Engineer: The target is a sporulation protein from Bacillales, possibly just one domain of it: MMLLKYALKMGIGLIKAKIIFEKNAFEPGDIIEGRLELTGGMVPLKVKRYDIDLVDYNISNLNESIINSHSVICSFVLNAIERKEVPFRLDIPEQIGSKNYMAAARILLENDQVLTAESLLQITVKE

The starting design is an 89-residue minibinder: MESPEEKKRKKARRNKYIKEIFKLLRKIRILKRVAREELDESVEKAKANPEKADKYIDEFLAVVFYYYVFVRDLYEKIEDYAELYDALN

The two are predicted to dock like this:
Amino acid sequence: MMLLKYALKMGIGLIKAKIIFEKNAFEPGDIIEGRLELTGGMVPLKVKRYDIDLVDYNISNLNESIINSHSVICSFVLNAIERKEVPFRLDIPEQIGSKNYMAAARILLENDQVLTAESLLQITVKE
Amino acid sequence: MESPEEKKRKKARRNKYIKEIFKLLRKIRILKRVAREELDESVEKAKANPEKADKYIDEFLAVVFYYYVFVRDLYEKIEDYAELYDALN
């Protein structure tokens, strides 16, 4: 089926990713605990690496915008429609301000495609 | 408090999300064109070989189903980027 061939070539119908936090509110110095929920797509694919970054998304330079990271080199296969959760942990610096932040995931697949998922984060600074 | 420099960086990230949305819309247009061509081919095959019409009808319906699924998935990503864009207002 030509439609399926074109979709896979464009990275469509692969793995879906979602970031889930264990709690809704954070403060400076907290530890963000959560999980990356991966849902298999049309075909089995191997995940080679995933990174979950704490990002100050007011900064446009990617390298400067990353505050902390949780990175895992791996070699698991996610089968079609299979759901897998992998835990992650991100430290929030004590000196962080009340700004817009997010958790940003990058998932490297065996075909060198990179999937992304982003989730907004509320960090409240007390006086 | 938001400095002029922070406003510029915020605008640049908002523009990135807009660019990602346009990339996804372009993928939808490509899928629509490919799906239309494959649907038309299935119809032509059914006309050329009426004895196998059920096979070509099944192929037709498979293309319709997968087109819907892929477009739905792309719109979900578009909605995610739109939410991130809106959060930077």

How does it sit?

Analyst: All structures and outcomes here are computed, with no experiment behind them. Two binder helices make the contacts. Leu31, Val34 and Phe70 lie against the target's N-terminal helix, around Leu3. The binder's Asp73 and Glu76 pair with target Lys16, while its Arg13, Leu84 and Leu88 reach target strands at Tyr57, Glu118 and Leu120.

Engineer: Binder Lys27 lies against target Met10 and Ile12, hydrogen bonding to the Met10 backbone. Would Lys27 to Ile be a step backward?

Analyst: Yes, predicted binding worsens sharply, and no reliable pose emerges. Isoleucine's short, branched side chain cannot donate that hydrogen bond, which may explain it.

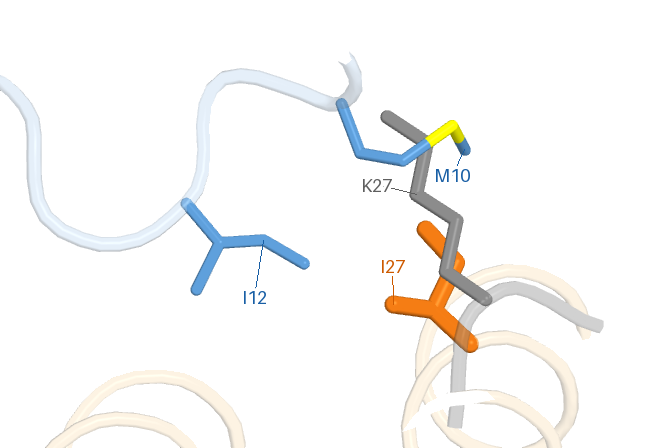
Lys27 to Ile by target Met10 and Ile12, with the old side chain gray, the new one orange and target residues blue. In every panel, a dashed line is a polar contact in that particular model; the text follows the consensus of the predictions, so the two can differ.

Engineer: Binder Leu84, in the second helix, rests on target Glu118 and Leu120. Does Leu84 to Gln compromise recognition?

Analyst: Yes, severely in the prediction, which leaves the binder's placement uncertain. A polar amide probably suits the greasy surface of Leu120 poorly.

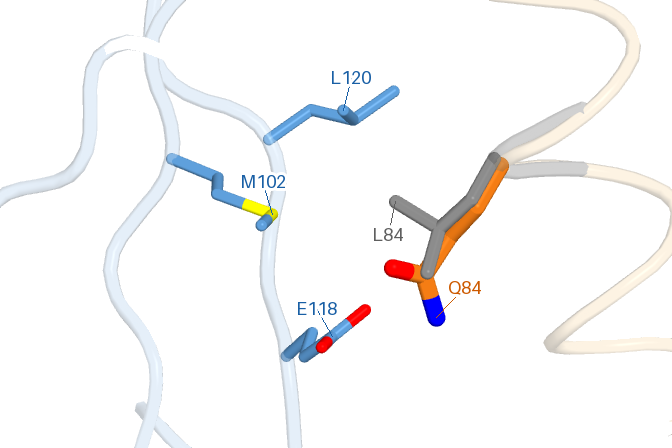
Leu84 to Gln, overlaid on the parent pose, by target Met102, Glu118 and Leu120.

Engineer: Take Ala62 to Ile, Val63 to Thr, Val69 to Lys and Tyr75 to Arg. Val63 touches target Met1, Ala62 grazes it, and the others make no lasting contact. Does this mutant bind more tightly than the parent sequence?

Analyst: No, far less tightly by prediction, with no dependable pose. The mutations might disturb the binder's own packing, but none can be blamed individually.

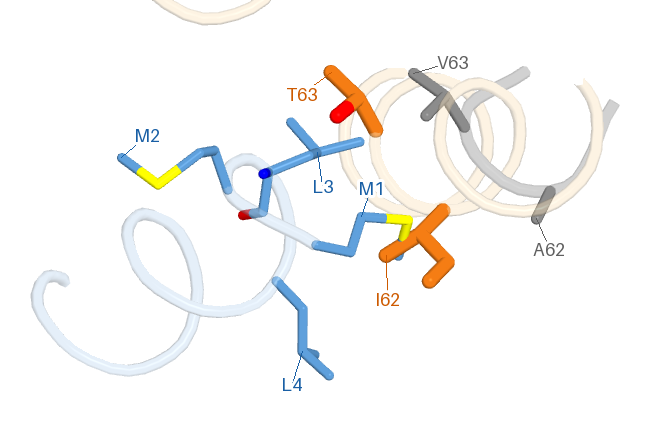
Val63 to Thr and Ala62 to Ile, overlaid on the parent pose, by target Met1, Met2, Leu3 and Leu4.

Engineer: How do Arg9 to Leu, Lys27 to Met, Glu76 to Tyr and Ala87 to Met together alter recognition? Arg9 skims target Asn58 and Ser60, Lys27 holds Met10, Glu76 pairs with Lys16, and Ala87 touches Leu120.

Analyst: Predicted recognition becomes far worse, without a trustworthy pose. Removing both a backbone hydrogen bond and a salt bridge could contribute.

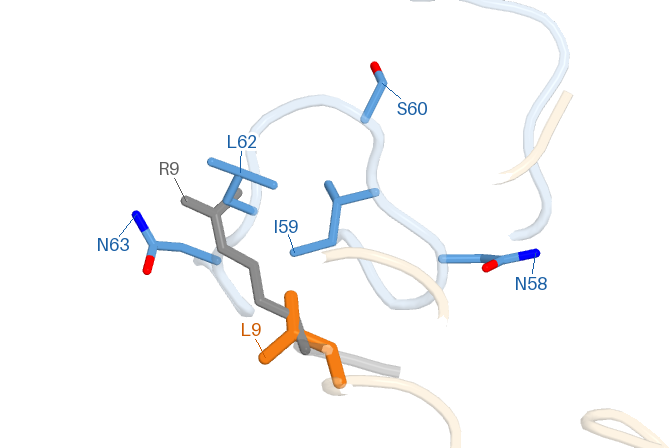
Arg9 to Leu by target Asn58, Ile59, Ser60, Leu62 and Asn63.

Engineer: Consider Arg13 to Tyr, Val34 to Met, Glu76 to Asp and Leu84 to Phe. Arg13 bonds to the backbone of target Tyr57 and Ile59, and Val34 touches Met2, Leu3 and Tyr6. Glu76 meets target Lys16, and Leu84 meets Glu118 and Leu120. Is binding raised, lowered or preserved?

Analyst: Lowered, the prediction says. Tyr13 lies on target Tyr57 and Met102 without those backbone bonds, while Met34 and Asp76 keep the old partners. Phe84 loses target Leu120, and packing on Met10 thins. Any of these losses might matter.

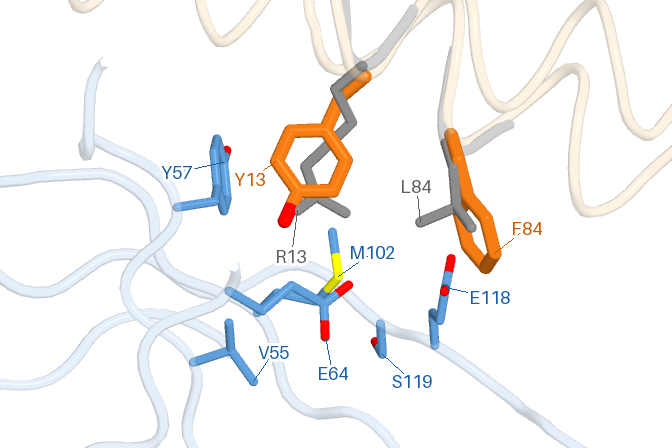
Arg13 to Tyr and Leu84 to Phe, with the old binder overlaid on the new pose, by target Val55, Tyr57, Glu64, Met102, Glu118 and Ser119.

Engineer: Binder Ala62 only brushes target Met1. Would Ala62 to Asn tighten or loosen the grip?

Analyst: Neither is expected. Asparagine makes the same glancing contact, so this position seems peripheral.

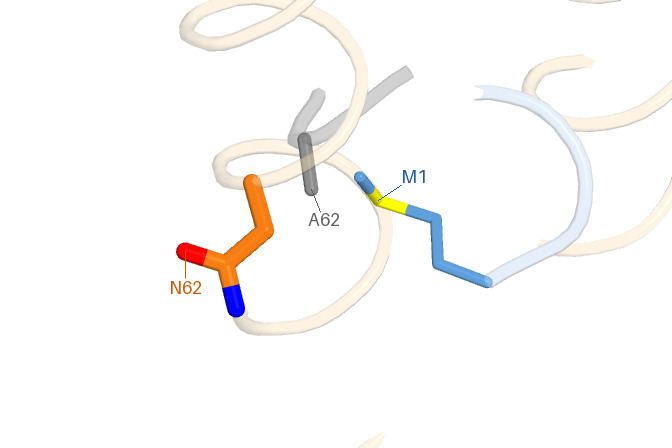
Ala62 to Asn by target Met1.

Engineer: Would Glu6 to Tyr, Lys27 to Gln, Tyr66 to His and Leu88 to Gln be a step backward? Glu6 has no regular partner. Lys27 holds target Met10, Tyr66 covers Met1 and Met42, and Leu88 touches Tyr57.

Analyst: Yes, a large predicted one, with no settled pose. Losing Lys27 is a suspect, but so is the extra polarity at 66 and 88.

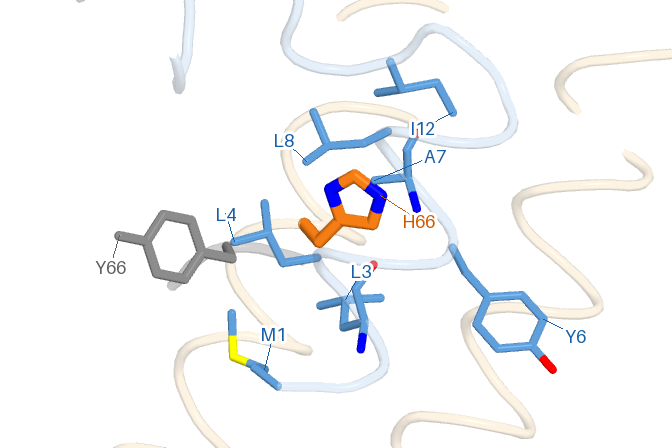
Tyr66 to His, overlaid on the parent pose, by target Met1, Leu3, Leu4, Tyr6, Ala7, Leu8 and Ile12.

Engineer: Binder Arg13, in the first helix, leans on target Tyr57 and bonds to the backbone there and at Ile59. Does Arg13 to Trp compromise recognition?

Analyst: No, predicted recognition improves greatly, and this becomes the parent sequence. Tryptophan spreads over target Asp56, Tyr57, Asn100, Tyr101 and Met102 and hydrogen bonds to Glu64. Binder Arg9 gains a salt bridge to target Asp56, though Leu88 leaves Tyr57. The broad indole ring probably fills this patch better while still offering a hydrogen bond donor.

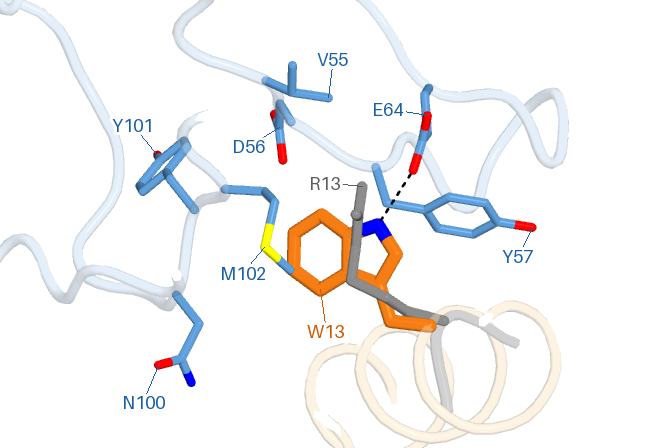
Arg13 to Trp, with the old binder overlaid on the new pose, by target Val55, Asp56, Tyr57, Glu64, Asn100, Tyr101 and Met102.

Engineer: Binder Arg9 now pairs with target Asp56 and bonds to the Tyr57 and Asn100 backbones, close to positively charged Lys99. Does Arg9 to Asn bind more tightly?

Analyst: No, about as tightly in the prediction. Asparagine bonds to target Asn58 and Ser60, and Trp13 trades Glu64 for backbone bonds at Tyr57 and Ile59. The two arrangements seem comparable, and Arg9 stays.

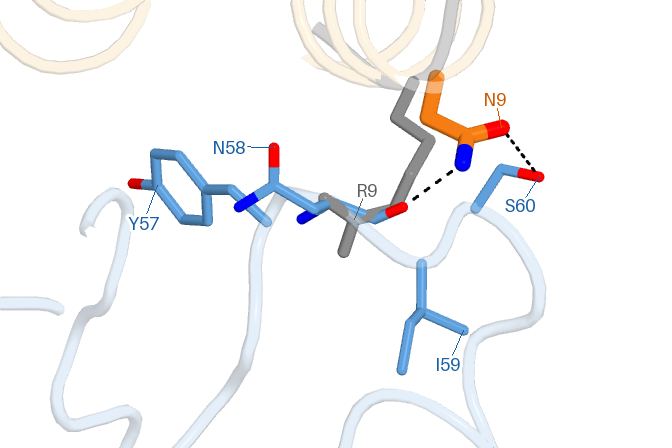
Arg9 to Asn, with the old binder overlaid on the new pose, by target Tyr57, Asn58, Ile59 and Ser60.

Engineer: How do Trp13 to Val, Val34 to Ile, Ala35 to Arg and Tyr67 to Leu alter recognition? Trp13 covers the target's Tyr57 patch, Val34 and Ala35 touch its Leu3, and Tyr67 grazes Leu3.

Analyst: It is predicted to deteriorate badly, leaving no credible pose. Valine cannot span tryptophan's patch, and arginine may crowd Leu3, but the effects are inseparable.

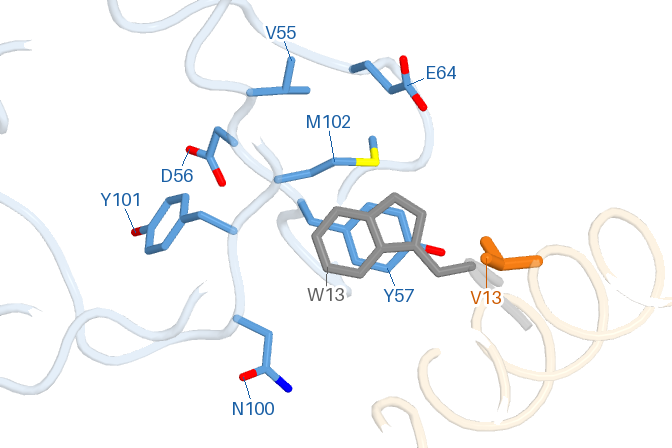
Trp13 to Val by target Val55, Asp56, Tyr57, Glu64, Asn100, Tyr101 and Met102.

Engineer: Consider Arg9 to Asn, Arg26 to Asp, Glu38 to Asp and Tyr66 to Leu. Arg9 pairs with target Asp56, Arg26 has no steady partner, Glu38 bonds to the Met2 and Leu3 backbone, and Tyr66 covers Met1 and Met42. What happens to binding?

Analyst: Predicted binding is preserved. Asn9 again finds target Asn58 and Ser60, Asp26 stays clear, and Asp38 and Leu66 keep the old contacts, which may be why little changes. The parent sequence stands.

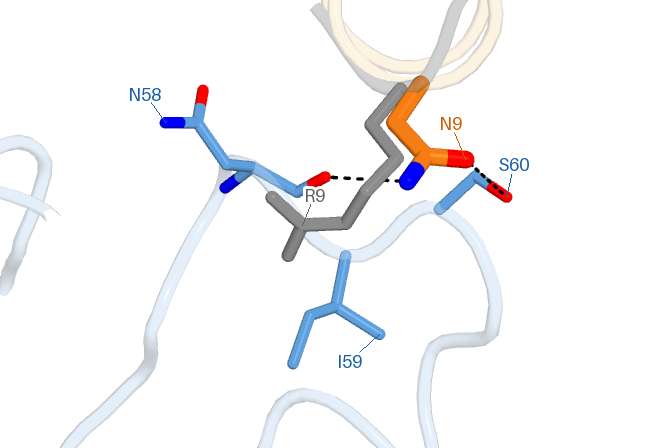
Arg9 to Asn, with the old binder overlaid on the new pose, by target Asn58, Ile59 and Ser60.

Engineer: Binder Ala12 touches target Tyr57. Would Ala12 to Tyr tighten or loosen the grip?

Analyst: Likely neither, by prediction. Tyrosine keeps Tyr57 and bonds to target Glu64, but Trp13 loses its own bond there, suggesting an even exchange.

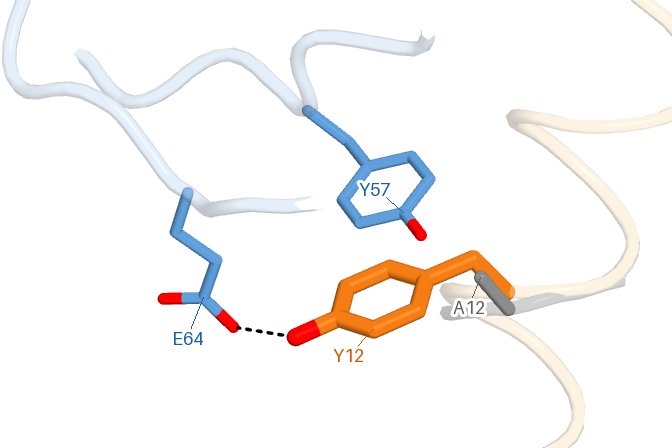
Ala12 to Tyr by target Tyr57 and Glu64.

Engineer: Binder Tyr17 rests on target Met102. Would Tyr17 to Asn be a step backward?

Analyst: Yes, predicted binding falls steeply, and the pose becomes unreliable. A small polar side chain probably cannot cover methionine as the ring does, one helical turn from Trp13.

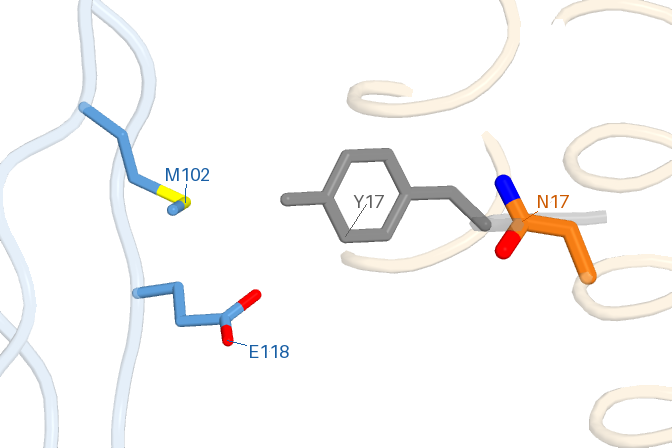
Tyr17 to Asn by target Met102 and Glu118.

Engineer: Binder Tyr67 hardly reaches target Leu3. Does Tyr67 to Met compromise recognition?

Analyst: No, predicted recognition is unaffected. Methionine settles against Leu3, and binder Glu6 bonds to the target's Asn100 backbone, but these additions apparently count for little.

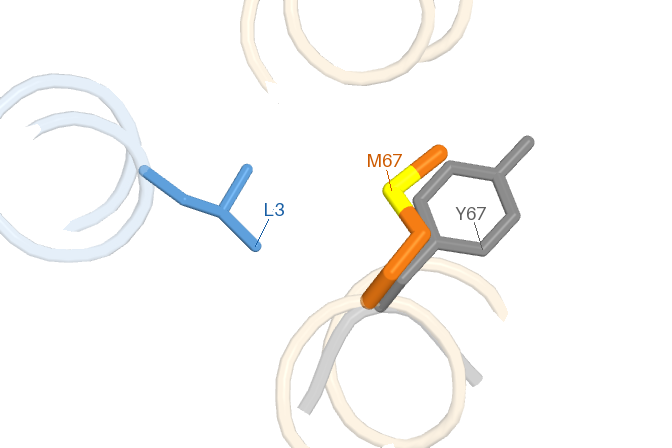
Tyr67 to Met by target Leu3.

Engineer: Does Lys27 to Met alone bind more tightly than the parent sequence, whose lysine bonds to the target's Met10 backbone?

Analyst: No, less tightly in the model. Methionine still touches target Met10 and Ile12 but lacks the hydrogen bond, and binder Arg9 loses its salt bridge. Every replacement of Lys27 so far fares worse, suggesting that its long chain and charged tip both help.

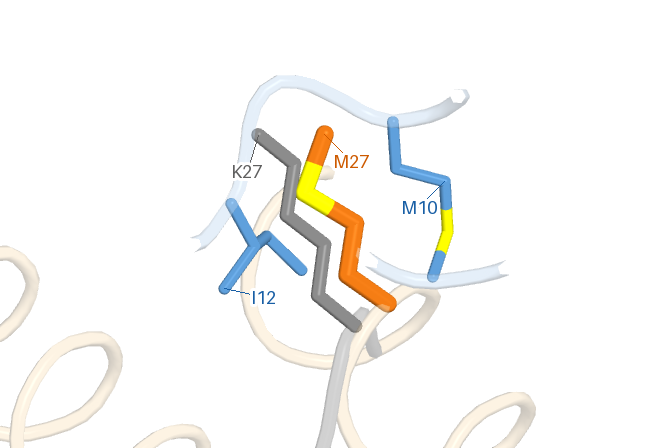
Lys27 to Met by target Met10 and Ile12.

Engineer: How do Lys19 to Arg, Phe22 to Asp, Glu38 to Asp and Leu84 to Met alter recognition? The first two lack steady contacts, Glu38 bonds to the target's Met2 and Leu3 backbone, and Leu84 now touches Glu118 and Ser119.

Analyst: Predicted recognition improves, making this the parent sequence. Arg19 and Asp22 remain off the interface, and Asp38 keeps the backbone bonds. Met84 additionally reaches target Met102 and Leu120, while Trp13 gains Val55 and Leu120 and loses Asn100. A flexible hydrophobic chain may fit here better than polar glutamine or rigid phenylalanine, but no mutant isolates its contribution.

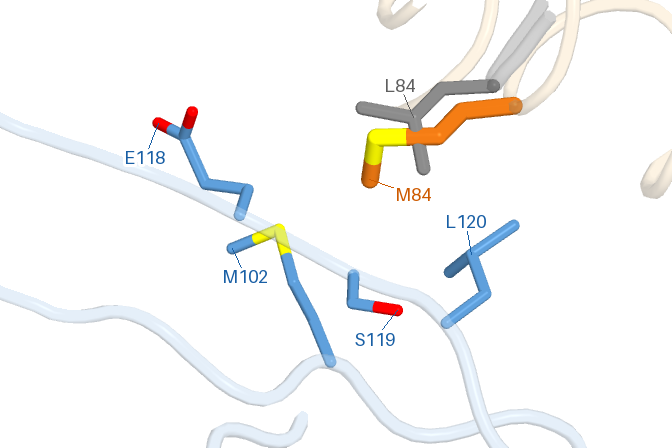
Leu84 to Met by target Met102, Glu118, Ser119 and Leu120.

Engineer: Consider Lys8 to Ala, where the binder touches target Ile59. Does it raise, lower or preserve binding?

Analyst: Preserves it, as modelled. Alanine still touches Ile59, so lysine's length and charge seem dispensable. The mutation is not carried forward.

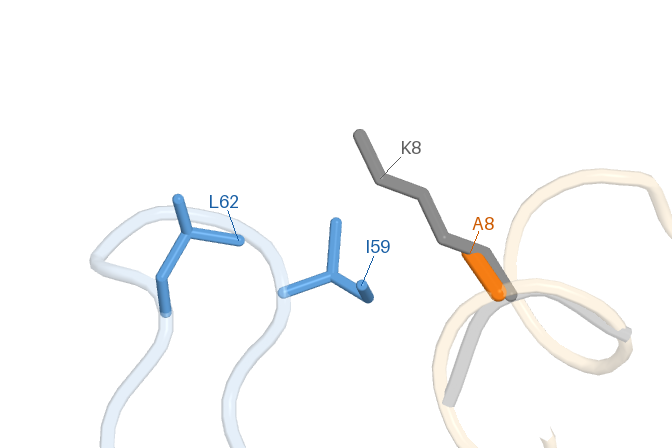
Lys8 to Ala by target Ile59 and Leu62.

Engineer: Would Tyr67 to Val, Leu74 to Asn, Glu76 to Ala and Ala87 to Gly tighten or loosen the grip? Leu74 touches target Ile12 and Glu76 pairs with Lys16, while Tyr67 and Ala87 skim Leu3 and Leu120 respectively.

Analyst: They are predicted to loosen it greatly, with no convincing pose. Lost hydrophobic packing, a lost salt bridge and glycine's tendency to weaken helices could all contribute.

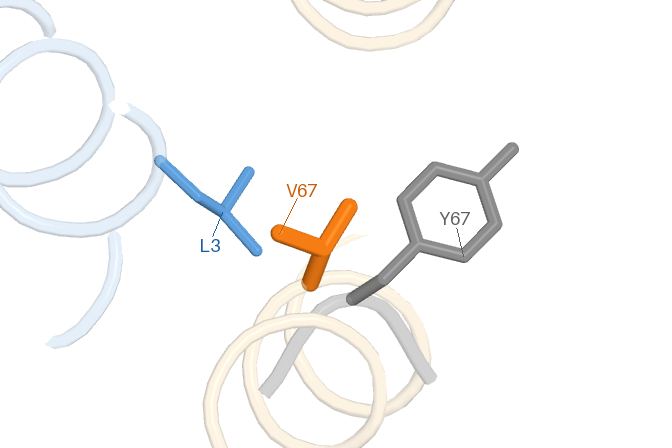
Tyr67 to Val, overlaid on the parent pose, by target Leu3.

Engineer: Binder Tyr66 now covers target Met1, Leu4 and Met42. Would Tyr66 to Leu alone be a step backward?

Analyst: Yes, predicted binding worsens. Leucine keeps both methionines but misses Leu4. It was tolerated in the earlier combination, when tyrosine had no Leu4 contact to lose, so the ring's value may depend on context.

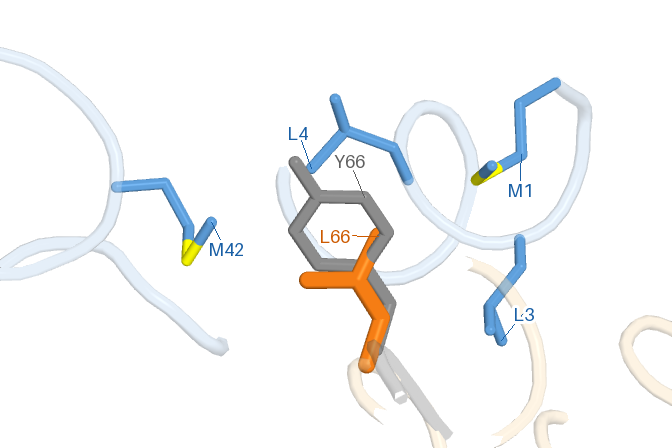
Tyr66 to Leu by target Met1, Leu3, Leu4 and Met42.

Engineer: Which design comes out best overall?

Analyst: The one with Arg13 to Trp, Lys19 to Arg, Phe22 to Asp, Glu38 to Asp and Leu84 to Met. It is predicted to bind far better than the start, with a confidently modelled interface.

Its sequence is: MESPEEKKRKKAWRNKYIREIDKLLRKIRILKRVAREDLDESVEKAKANPEKADKYIDEFLAVVFYYYVFVRDLYEKIEDYAEMYDALN

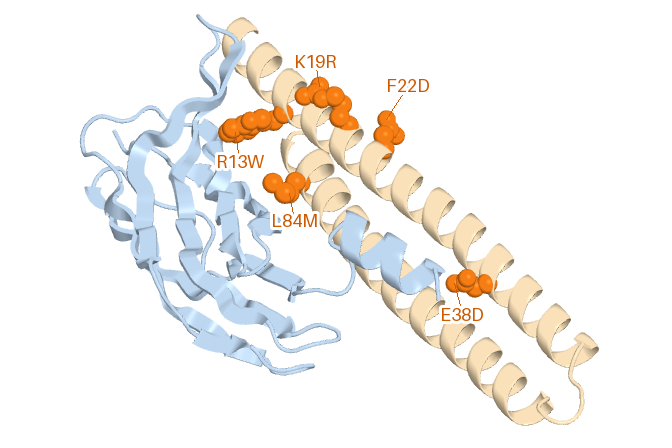
The final complex, with the target pale blue, the binder pale orange and side chains that differ from the start as orange spheres.

Engineer: What does this target want from a binder?

Analyst: On the target's strands around Tyr57, Met102 and Leu120, the predictions favor binder tryptophan at 13, tyrosine at 17 and a hydrophobic chain at 84, possibly best as methionine. Near the target's N-terminal helix, they favor lysine at 27 for the Met10 backbone and tyrosine at 66.

The best model also keeps hydrophobic Leu31, Val34, Phe70 and Leu74 there, an acid at 38 for the helix's exposed backbone, and acids at 73 and 76 facing target Lys16, though none is varied alone. Binder positions 8, 9, 12, 62 and 67 each tolerate a substitution without predicted gain. The predictions argue against replacing Lys27, shrinking the aromatic contacts, or putting a polar amide at 17 or 84.